# An antibody Fv against an archaeal HEPN domain

The starting design is an antibody Fv set against a largely helical surface of a HEPN domain-containing protein from Candidatus Bathyarchaeota archaeon.

Target: MSEAKPSGDDYLFEIAVFLATSALNCMDEPHLYGPFRLLDALSKIVDLPKYAPCLKEDPFLQRIKAIVDEKKFLIMYNVEEFRRAIDEVVKMLAKELKRRYLETSDKEK

Starting design: VH: QVQLQQSGPGLVKPSGTLSLTCAVSGASILLNYLRSWVRQSPGRGLEWIGGILDSDNIVYSPSLKSRVTMSVDQPKNQFSLHLTSVTAADTAVYYCAREYRRIMYWGQGTLVTVSS VL: DIQLTQSPSSLSVSVGDRVTITCRASQAIYKELAWYQQKPGKAPKLLLYAADKLASGVPSRFSGSGSGTDFTLTISSLQPEDFATYYCQHDILALFFGGGTKVEIK

Modelled complex:
């Protein structure tokens, strides 16, 4: 079948290409394309475990991906709602990061 | 030079499917730039049909979303439009377009007539 | 959906006239608005982007202003080659166009 799933190495390379080409595109695009492309990158990184079996899927990040994949298109319709959606995602990540930091600190001697 | 060449039939029967392809030359296939389909009829002016940033980011005009699909063939640097269940209201000149560095490059336009 | 309302729908003007065309967005779009010129049988041509920035090769008699919801295109002294239809367009990912303004030379 010509639809073979990329290897983890291939997928990682595709993310690198995406990030580099996105940086170049943003030099000449409207500024709001920056946040849009960064949210796309986040979504691609969340999918990394699907291609790299040594990585576990993260249920929290899967919830983030679901929000991002839907809400990023608000950029076309309502910039203020787009901003609020990003703010909510950042707040969710910050809260979870703090929780994981405290958990990690408790396990270290 | 970036050039866009359109292909596809200019006559489609009612209830049939309109299919057009746009081939891009003079541009890298690695860059994910906005590629769009736009149509124009005398009664409606310029109407956006949809756009592709990449295969995971395809957006459609809400008024056409139920009947339109778009796709990209990255190795060939081509993107395509399919509009189903066409009526006389879909008769228009169809343009493909792509944006690069705030410049919009347009295809030559294809008059598609929906007629029995 | 963002809707763009242009006015007027048409103008009949003379060479040398100052022409003003307005575009009103249904929601704030900040400065994410472009203006296009289209002549019969031709694809649209970009005139201005980001509300007020002149595209390469466009004569300085064309200018734009506005932010938020209200935008204008101005031609300071109309030339014979400026008769055309003008469109405003919201240019973030989607290409939402206004209804157009036909500028006819008397």
């Amino acid at each position: 079948m010509s639809e073979a799933k990329p290897s983890g190495d291939d997928y990682l390379f595709e993310i690198a290409v995406f990030l580099a080409t996105s940086a170049l595109n943003c030099m000449d695009e409207p500024h709001l394309y920056g946040p849009f492309r960064l949210l796309d990158a986040l979504s691609k990184i969340v999918d990394l475990p699907k291609y790299a079996p040594c990585l576990k899927e993260d249920p929290f990040l899967q919830r983030i991906k679901a929000i991002v994949d839907e809400k990023k298109f608000l950029i076309m319709y309502n910039v203020e709602e787009f901003r609020r959606a990003i703010d909510e995602v950042v707040k969710m990540l910050a809260k979870e990061l703090k929780r994981r930091y405290l958990e990690t600190s408790d396990k270290e001697k | 030079q970036v050039q866009l060449q359109q292909s596809g039939p200019g006559l489609v029967k009612p209830s049939g499917t309109l299919s057009l392809t746009c081939a891009v030359s003079g541009a890298s296939i690695l860059l994910n730039y906005l590629r769009s389909w736009v149509r124009q009829s005398p009664g409606r002016g310029l109407e956006w049909i949809g756009g592709i940033l990449d295969s995971d980011n395809i957006v459609y005009s809400p008024s056409l979303k139920s009947r339109v699909t778009m796709s990209v063939d990255q190795p060939k640097n081509q993107f395509s439009l399919h509009l189903t269940s066409v009526t006389a209201a879909d008769t228009a000149v169809y343009y493909c377009a792509r944006e690069y560095r705030r410049i919009m490059y347009w295809g030559q336009g294809t008059l598609v007539t929906v007629s029995s | 959906d963002i809707q763009l309302t242009q006015s007027p729908s048409s103008l009949s003007v003379s060479v040398g006239d100052r022409v003003t065309i307005t575009c009103r967005a249904s929601q704030a779009i900040y400065k994410e608005l472009a203006w296009y010129q289209q002549k019969p049988g031709k694809a649209p041509k970009l005139l201005l982007y980001a509300a007020d920035k002149l595209a390469s090769g466009v004569p300085s008699r064309f200018s734009g202003s506005g932010s938020g919801t209200d935008f204008t295109l101005t031609i300071s002294s109309l030339q014979p080659e400026d008769f055309a239809t003008y469109y405003c367009q919201h240019d973030i990912l989607a290409l939402f166009f206004g209804g157009g303004t036909k500028v006819e030379i008397k």

Numbering runs sequentially along each chain. Every structure and binding outcome described here is computed, not measured.

In the heavy chain, CDR-H1 rests against target Thr21 and Leu24, CDR-H2 spans target Phe36, Asp40, Lys44 and Lys72, and CDR-H3 meets target Asp28, Glu29 and Pro30. Light-chain Ile92 and Leu93 lie against a hydrophobic patch that includes target Tyr33, Phe36, Ile75 and Met76.

## CDR-H2 and its neighbouring loops

The first candidate, heavy-chain Asp54→Thr + Asn57→Asp, is expected to leave affinity about the same. Thr54 removes a negative charge near target Asp40 and touches target Tyr33 and Arg37. Asn57 hydrogen-bonds to target Asp40 and Lys72, whereas Asp57 forms a salt bridge with the lysine but brings like charge beside Asp40. Heavy-chain Asp56 also loses its salt bridge to target Lys44. Gains and losses may cancel, and the starting design stays.

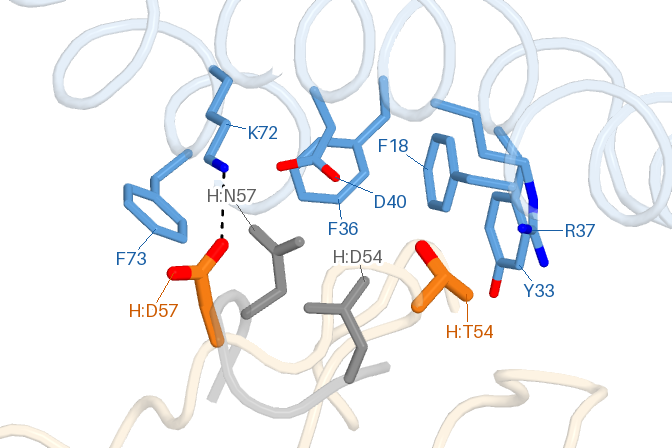
Heavy-chain Asp54→Thr + Asn57→Asp near target Arg37, Asp40 and Lys72, with old side chains gray, new ones orange and target residues blue. Each close-up shows one of several predicted models, with close polar atoms joined by dashes; some don't hold up in repeat predictions, and the text doesn't count them.

Light-chain Ala94→Pro is expected to reduce affinity. Proline rests against target Met76, which alanine only grazes, but neighbouring light-chain Leu93 loses target Phe36. The rigid ring may shift CDR-L3 at a cost greater than the new contact repays.

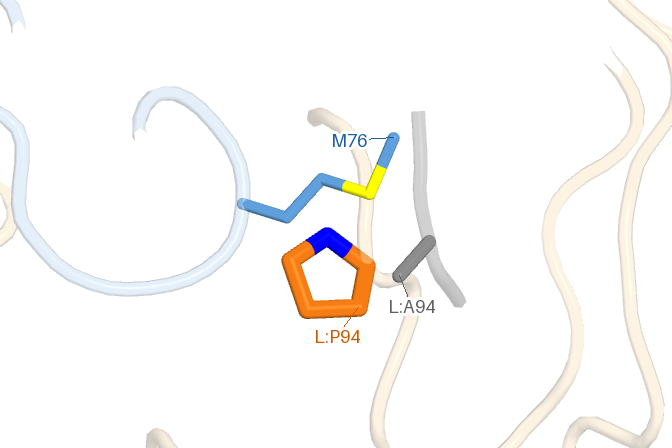
Light-chain Ala94→Pro beside target Met76.

A reduction in affinity is predicted for heavy-chain Asn57→His. Histidine keeps the hydrogen bonds to target Asp40 and Lys72, but leans on Asp40 instead of target Phe36. The ring may fit less comfortably than the small amide, though the contacts do not settle the cause.

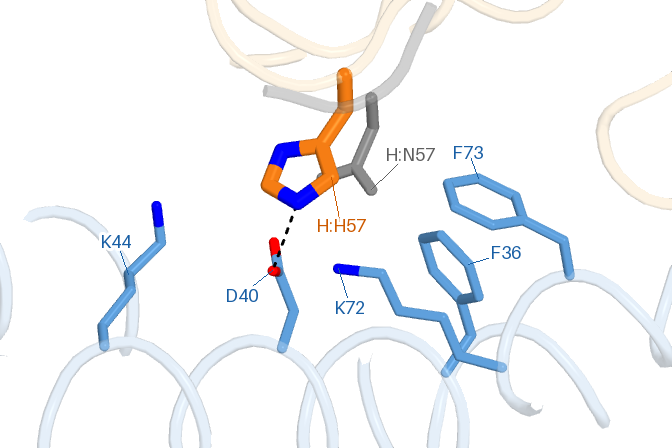
Heavy-chain Asn57→His among target Phe36, Asp40 and Lys72.

With heavy-chain Leu31→Pro, affinity is expected to change little. This CDR-H1 position trades target Thr21 and Leu24 for Val17. Heavy-chain Asn32 picks up target Phe18 and Thr21 while losing its backbone hydrogen bond to target Arg37. The loop seems to find a comparable seat, and the swap is not kept.

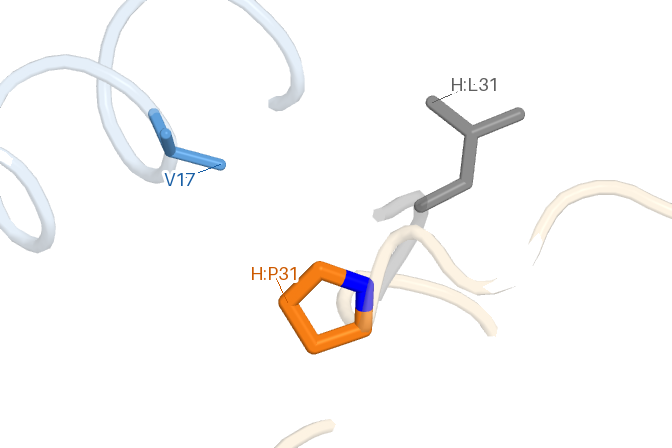
Heavy-chain Leu31→Pro near target Val17, with the old binder laid onto the new pose.

Heavy-chain Asn57→Arg + light-chain Phe96→Leu is expected to reduce affinity. Arginine forms a salt bridge with target Asp40 but sits close to target Lys44, Lys65 and Lys72, and the bridge from heavy-chain Asp56 to Lys44 disappears. Leu96 gives up the phenylalanine's contact with target Tyr77. Either charge repulsion or lost packing could be responsible.

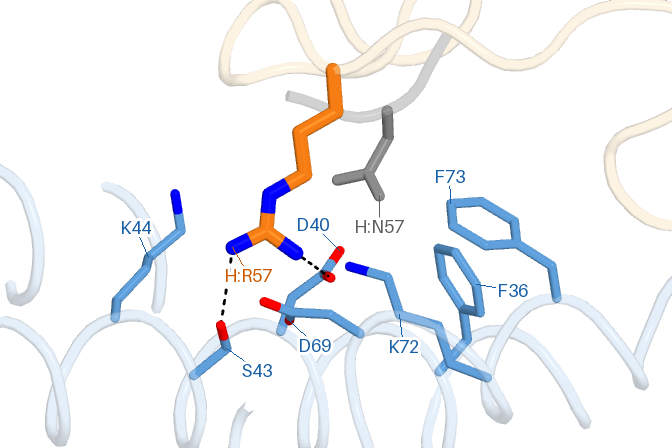
Heavy-chain Asn57→Arg among target Asp40, Lys44 and Lys72.

## Around the target's Asp28–Tyr33 stretch

The next candidate, heavy-chain Arg102→Leu + light-chain Tyr30→Trp, is expected to enhance affinity. Leu102 keeps the arginine's contacts with target Asp28 and Glu29, loses Pro30, and adds a main-chain hydrogen bond with Asp28. Where Tyr30 has no lasting contact, the larger tryptophan reaches target His31 and Leu32. Burying this extra surface plausibly helps, although neither swap is tested alone. Both are carried forward in the best design so far.

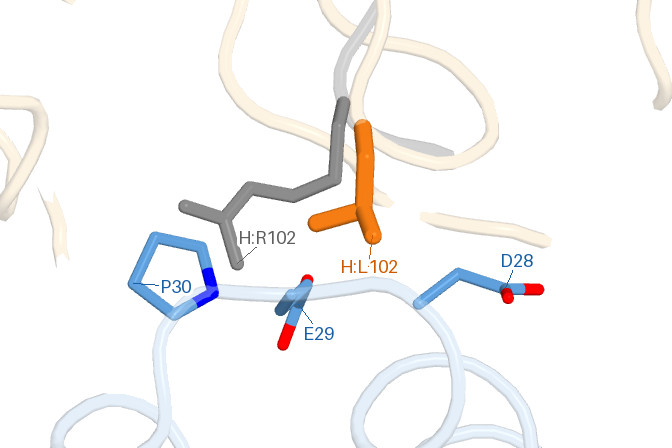
Heavy-chain Arg102→Leu beside target Asp28, Glu29 and Pro30.

For heavy-chain Leu31→Gln + Asn32→Ser + Tyr33→Phe, the prediction is reduced affinity. Gln31 leaves target Thr21 and Leu24 and only brushes Asn25. Ser32 retains the backbone hydrogen bond to target Arg37 and adds one to Asn25, while Phe33 keeps target Asn25 but loses Glu29. Thinner packing across CDR-H1 is a possible cause.

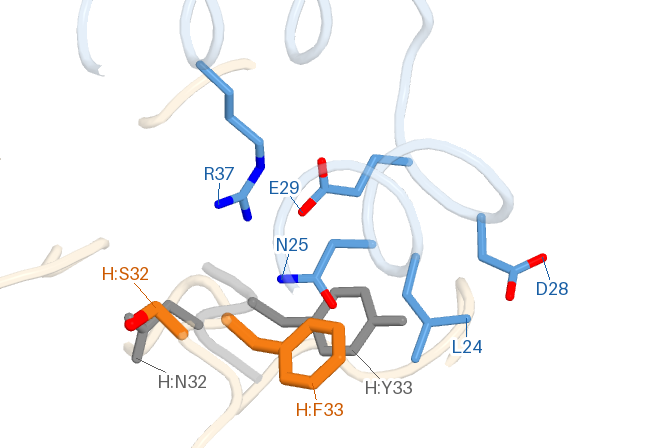
Heavy-chain Asn32→Ser and Tyr33→Phe near target Asn25, Glu29 and Arg37.

## The hydrophobic patch at target Tyr33 and Phe36

Heavy-chain Val59→Tyr + light-chain Ile92→Trp + Leu93→Phe is expected to reduce affinity sharply. In the best design so far, Val59 touches target Phe73 and Met76, Ile92 meets target Leu32, Tyr33 and Ile75, and Leu93 nestles among target Tyr33, Phe36, Phe73, Ile75 and Met76. The candidate cannot be placed reliably, so its contacts are unknown. Aromatic rings at all these positions may overfill a snug site.

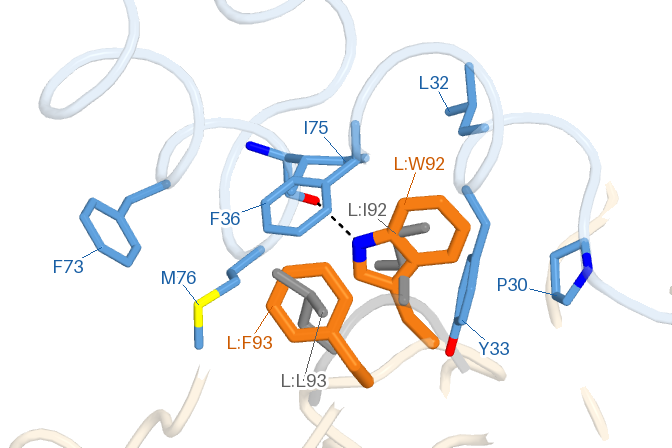
Light-chain Ile92→Trp and Leu93→Phe by target Tyr33, Phe36, Ile75 and Met76.

A large reduction in affinity is predicted for heavy-chain Tyr33→Ala + light-chain Leu93→Asn. Alanine lacks the ring that lies against target Asn25 and Glu29, and asparagine offers a polar amide in place of leucine's hydrocarbon. No dependable binding arrangement emerges. Leu93 may suit its pocket in both size and hydrophobicity, but neither of its replacements is isolated.

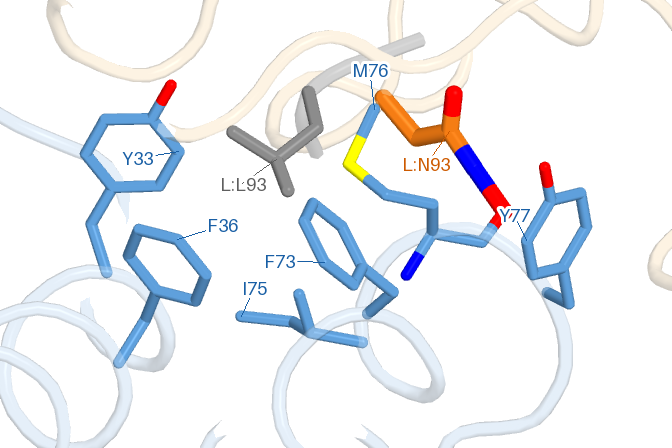
Light-chain Leu93→Asn among target Tyr33, Phe36, Phe73 and Met76.

With heavy-chain Leu34→Glu + Leu53→Ser, affinity is expected to be greatly reduced. Leu34 only skims target Tyr33, while Leu53 covers target Tyr33, Phe36 and Arg37. The candidate's placement is uncertain, but stripping that nonpolar cover and adding an acid nearby could both be costly.

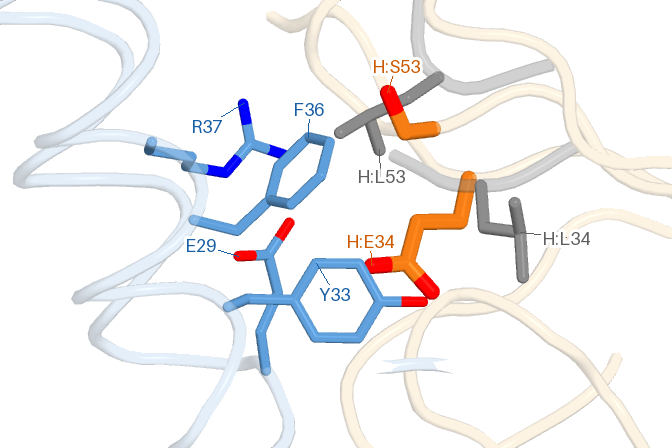
Heavy-chain Leu34→Glu + Leu53→Ser near target Tyr33, Phe36 and Arg37, with the variant laid onto the earlier design's pose.

## Charged positions facing target Pro30 and Asp40

Light-chain Glu32→Asp is expected to leave affinity essentially unchanged. The shorter acid packs less against target His31, yet keeps the hydrogen bonds to it and the contact with target Pro30. Either length appears adequate, and Glu32 stays in the best design so far.

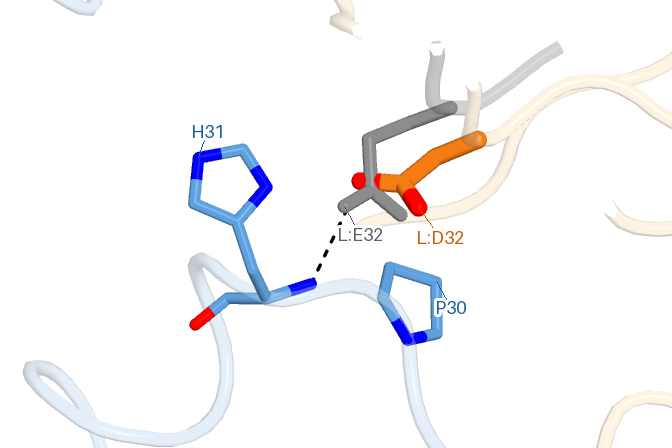
Light-chain Glu32→Asp beside target Pro30 and His31.

Enhanced affinity is predicted for heavy-chain Glu99→Arg. The glutamate lies just within reach of target Asp28, Glu29 and Pro30, whereas arginine settles against Pro30. No new salt bridge appears, and heavy-chain Leu102 loses its main-chain hydrogen bond, so direct contacts explain little. A positive charge probably suits this acidic neighbourhood better than a negative one. The swap joins the best design so far.

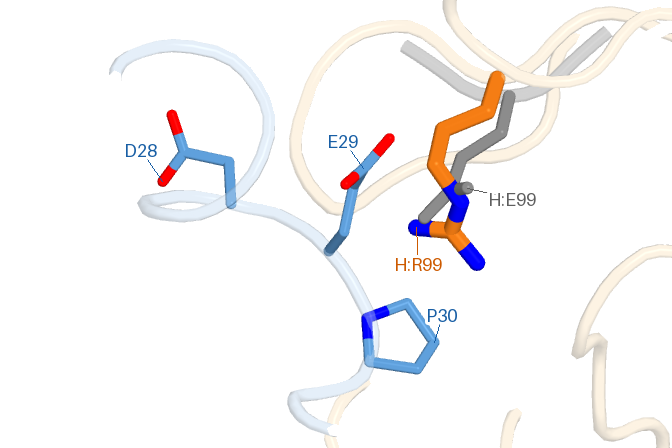
Heavy-chain Glu99→Arg near target Asp28, Glu29 and Pro30.

Heavy-chain Asn57→Asp + light-chain Asp91→Pro is expected to reduce affinity severely. Asp57 again pairs with target Lys72 while facing the like charge of Asp40. Pro91 touches target Pro30 and hydrogen-bonds to target Tyr33 through its backbone, having no polar side chain to offer. CDR-H1 loses contacts with target Leu24, Asn25 and Arg37. Since Asp57 is tolerated in the first candidate, suspicion falls on the proline, though the accompanying swaps and backgrounds differ.

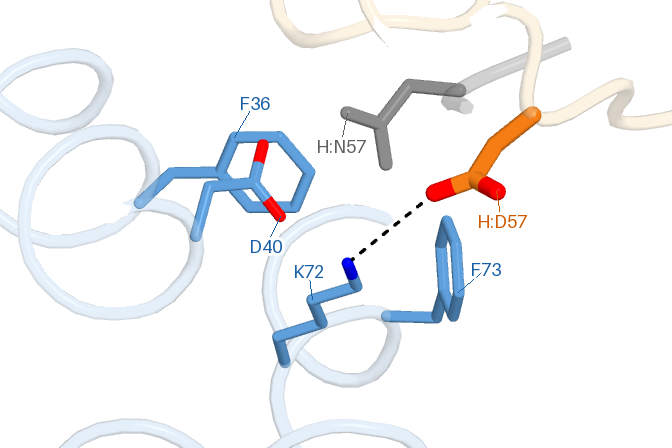
Heavy-chain Asn57→Asp among target Phe36, Asp40 and Lys72.

The pair heavy-chain Asp54→Glu + light-chain Glu32→Leu is predicted to reduce affinity by a wide margin. Glu54 reaches a salt bridge with target Arg37, but heavy-chain Leu53 loses its contact there. Leu32 touches target Pro30 and Leu32 while forfeiting the hydrogen bonds to target His31, and light-chain Asp91 loses its bond to target Tyr33. The missing polar links may outweigh the new bridge.

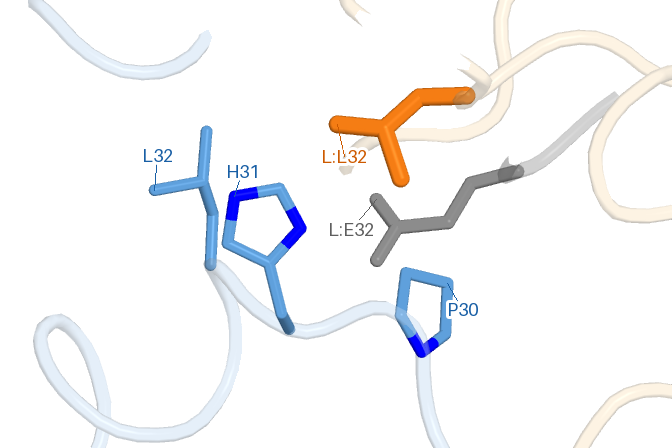
Light-chain Glu32→Leu beside target Pro30, His31 and Leu32.

Light-chain Glu32→Asp + His90→Phe + Asp91→Glu is expected to enhance affinity. Asp32 keeps target Pro30 and the hydrogen bond to the backbone of target His31, though not the one to its side chain. Phe90, like the histidine, scarcely reaches Pro30. The longer Glu91 preserves the hydrogen bond to target Tyr33 and also lies against that residue. This closer fit may help, but the credit cannot be divided among the swaps, which are all kept.

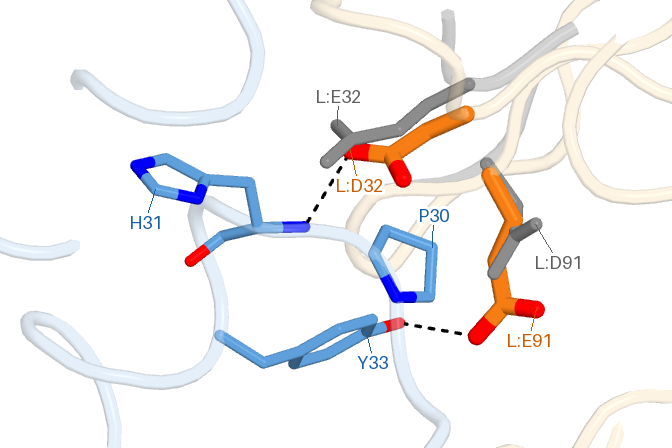
Light-chain Glu32→Asp and Asp91→Glu near target Pro30, His31 and Tyr33.

## The interface as a whole

This last candidate is the best overall, with a confidently modelled interface and predicted affinity far above that of the start. It carries heavy-chain Glu99→Arg + Arg102→Leu and light-chain Tyr30→Trp + Glu32→Asp + His90→Phe + Asp91→Glu.

Final design: VH: QVQLQQSGPGLVKPSGTLSLTCAVSGASILLNYLRSWVRQSPGRGLEWIGGILDSDNIVYSPSLKSRVTMSVDQPKNQFSLHLTSVTAADTAVYYCARRYRLIMYWGQGTLVTVSS VL: DIQLTQSPSSLSVSVGDRVTITCRASQAIWKDLAWYQQKPGKAPKLLLYAADKLASGVPSRFSGSGSGTDFTLTISSLQPEDFATYYCQFEILALFFGGGTKVEIK

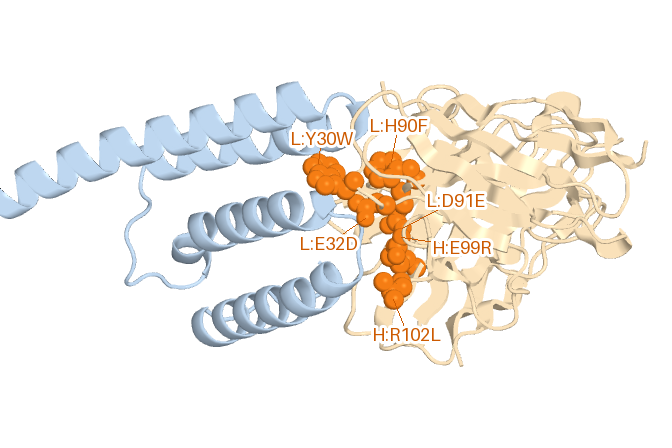
The final complex, with the target pale blue, the binder pale orange and side chains that differ from the start as orange spheres.

The predictions favor medium-sized aliphatic side chains over the target's Tyr33, Phe36, Phe73, Ile75 and Met76, supplied by heavy-chain Leu53 and Val59 and light-chain Ile92 and Leu93. Near target Asp28–Pro30, they favor arginine at heavy-chain 99, alongside the Arg101 salt bridge to Asp28 and leucine at 102. In the light chain, the favored combination places tryptophan at 30 against target His31 and Leu32, an acid at 32 bonding to His31, and glutamate at 91 against target Tyr33. Between the opposite charges of target Asp40 and Lys72, nothing tried improves on neutral heavy-chain Asn57.

The predictions disfavor histidine at heavy-chain 57 and proline at light-chain 94. On the less direct evidence of combined swaps, they also disfavor bulky aromatics or polar groups in the hydrophobic patch, arginine at heavy-chain 57, proline at light-chain 91, and loss of the hydrogen bonding to target His31.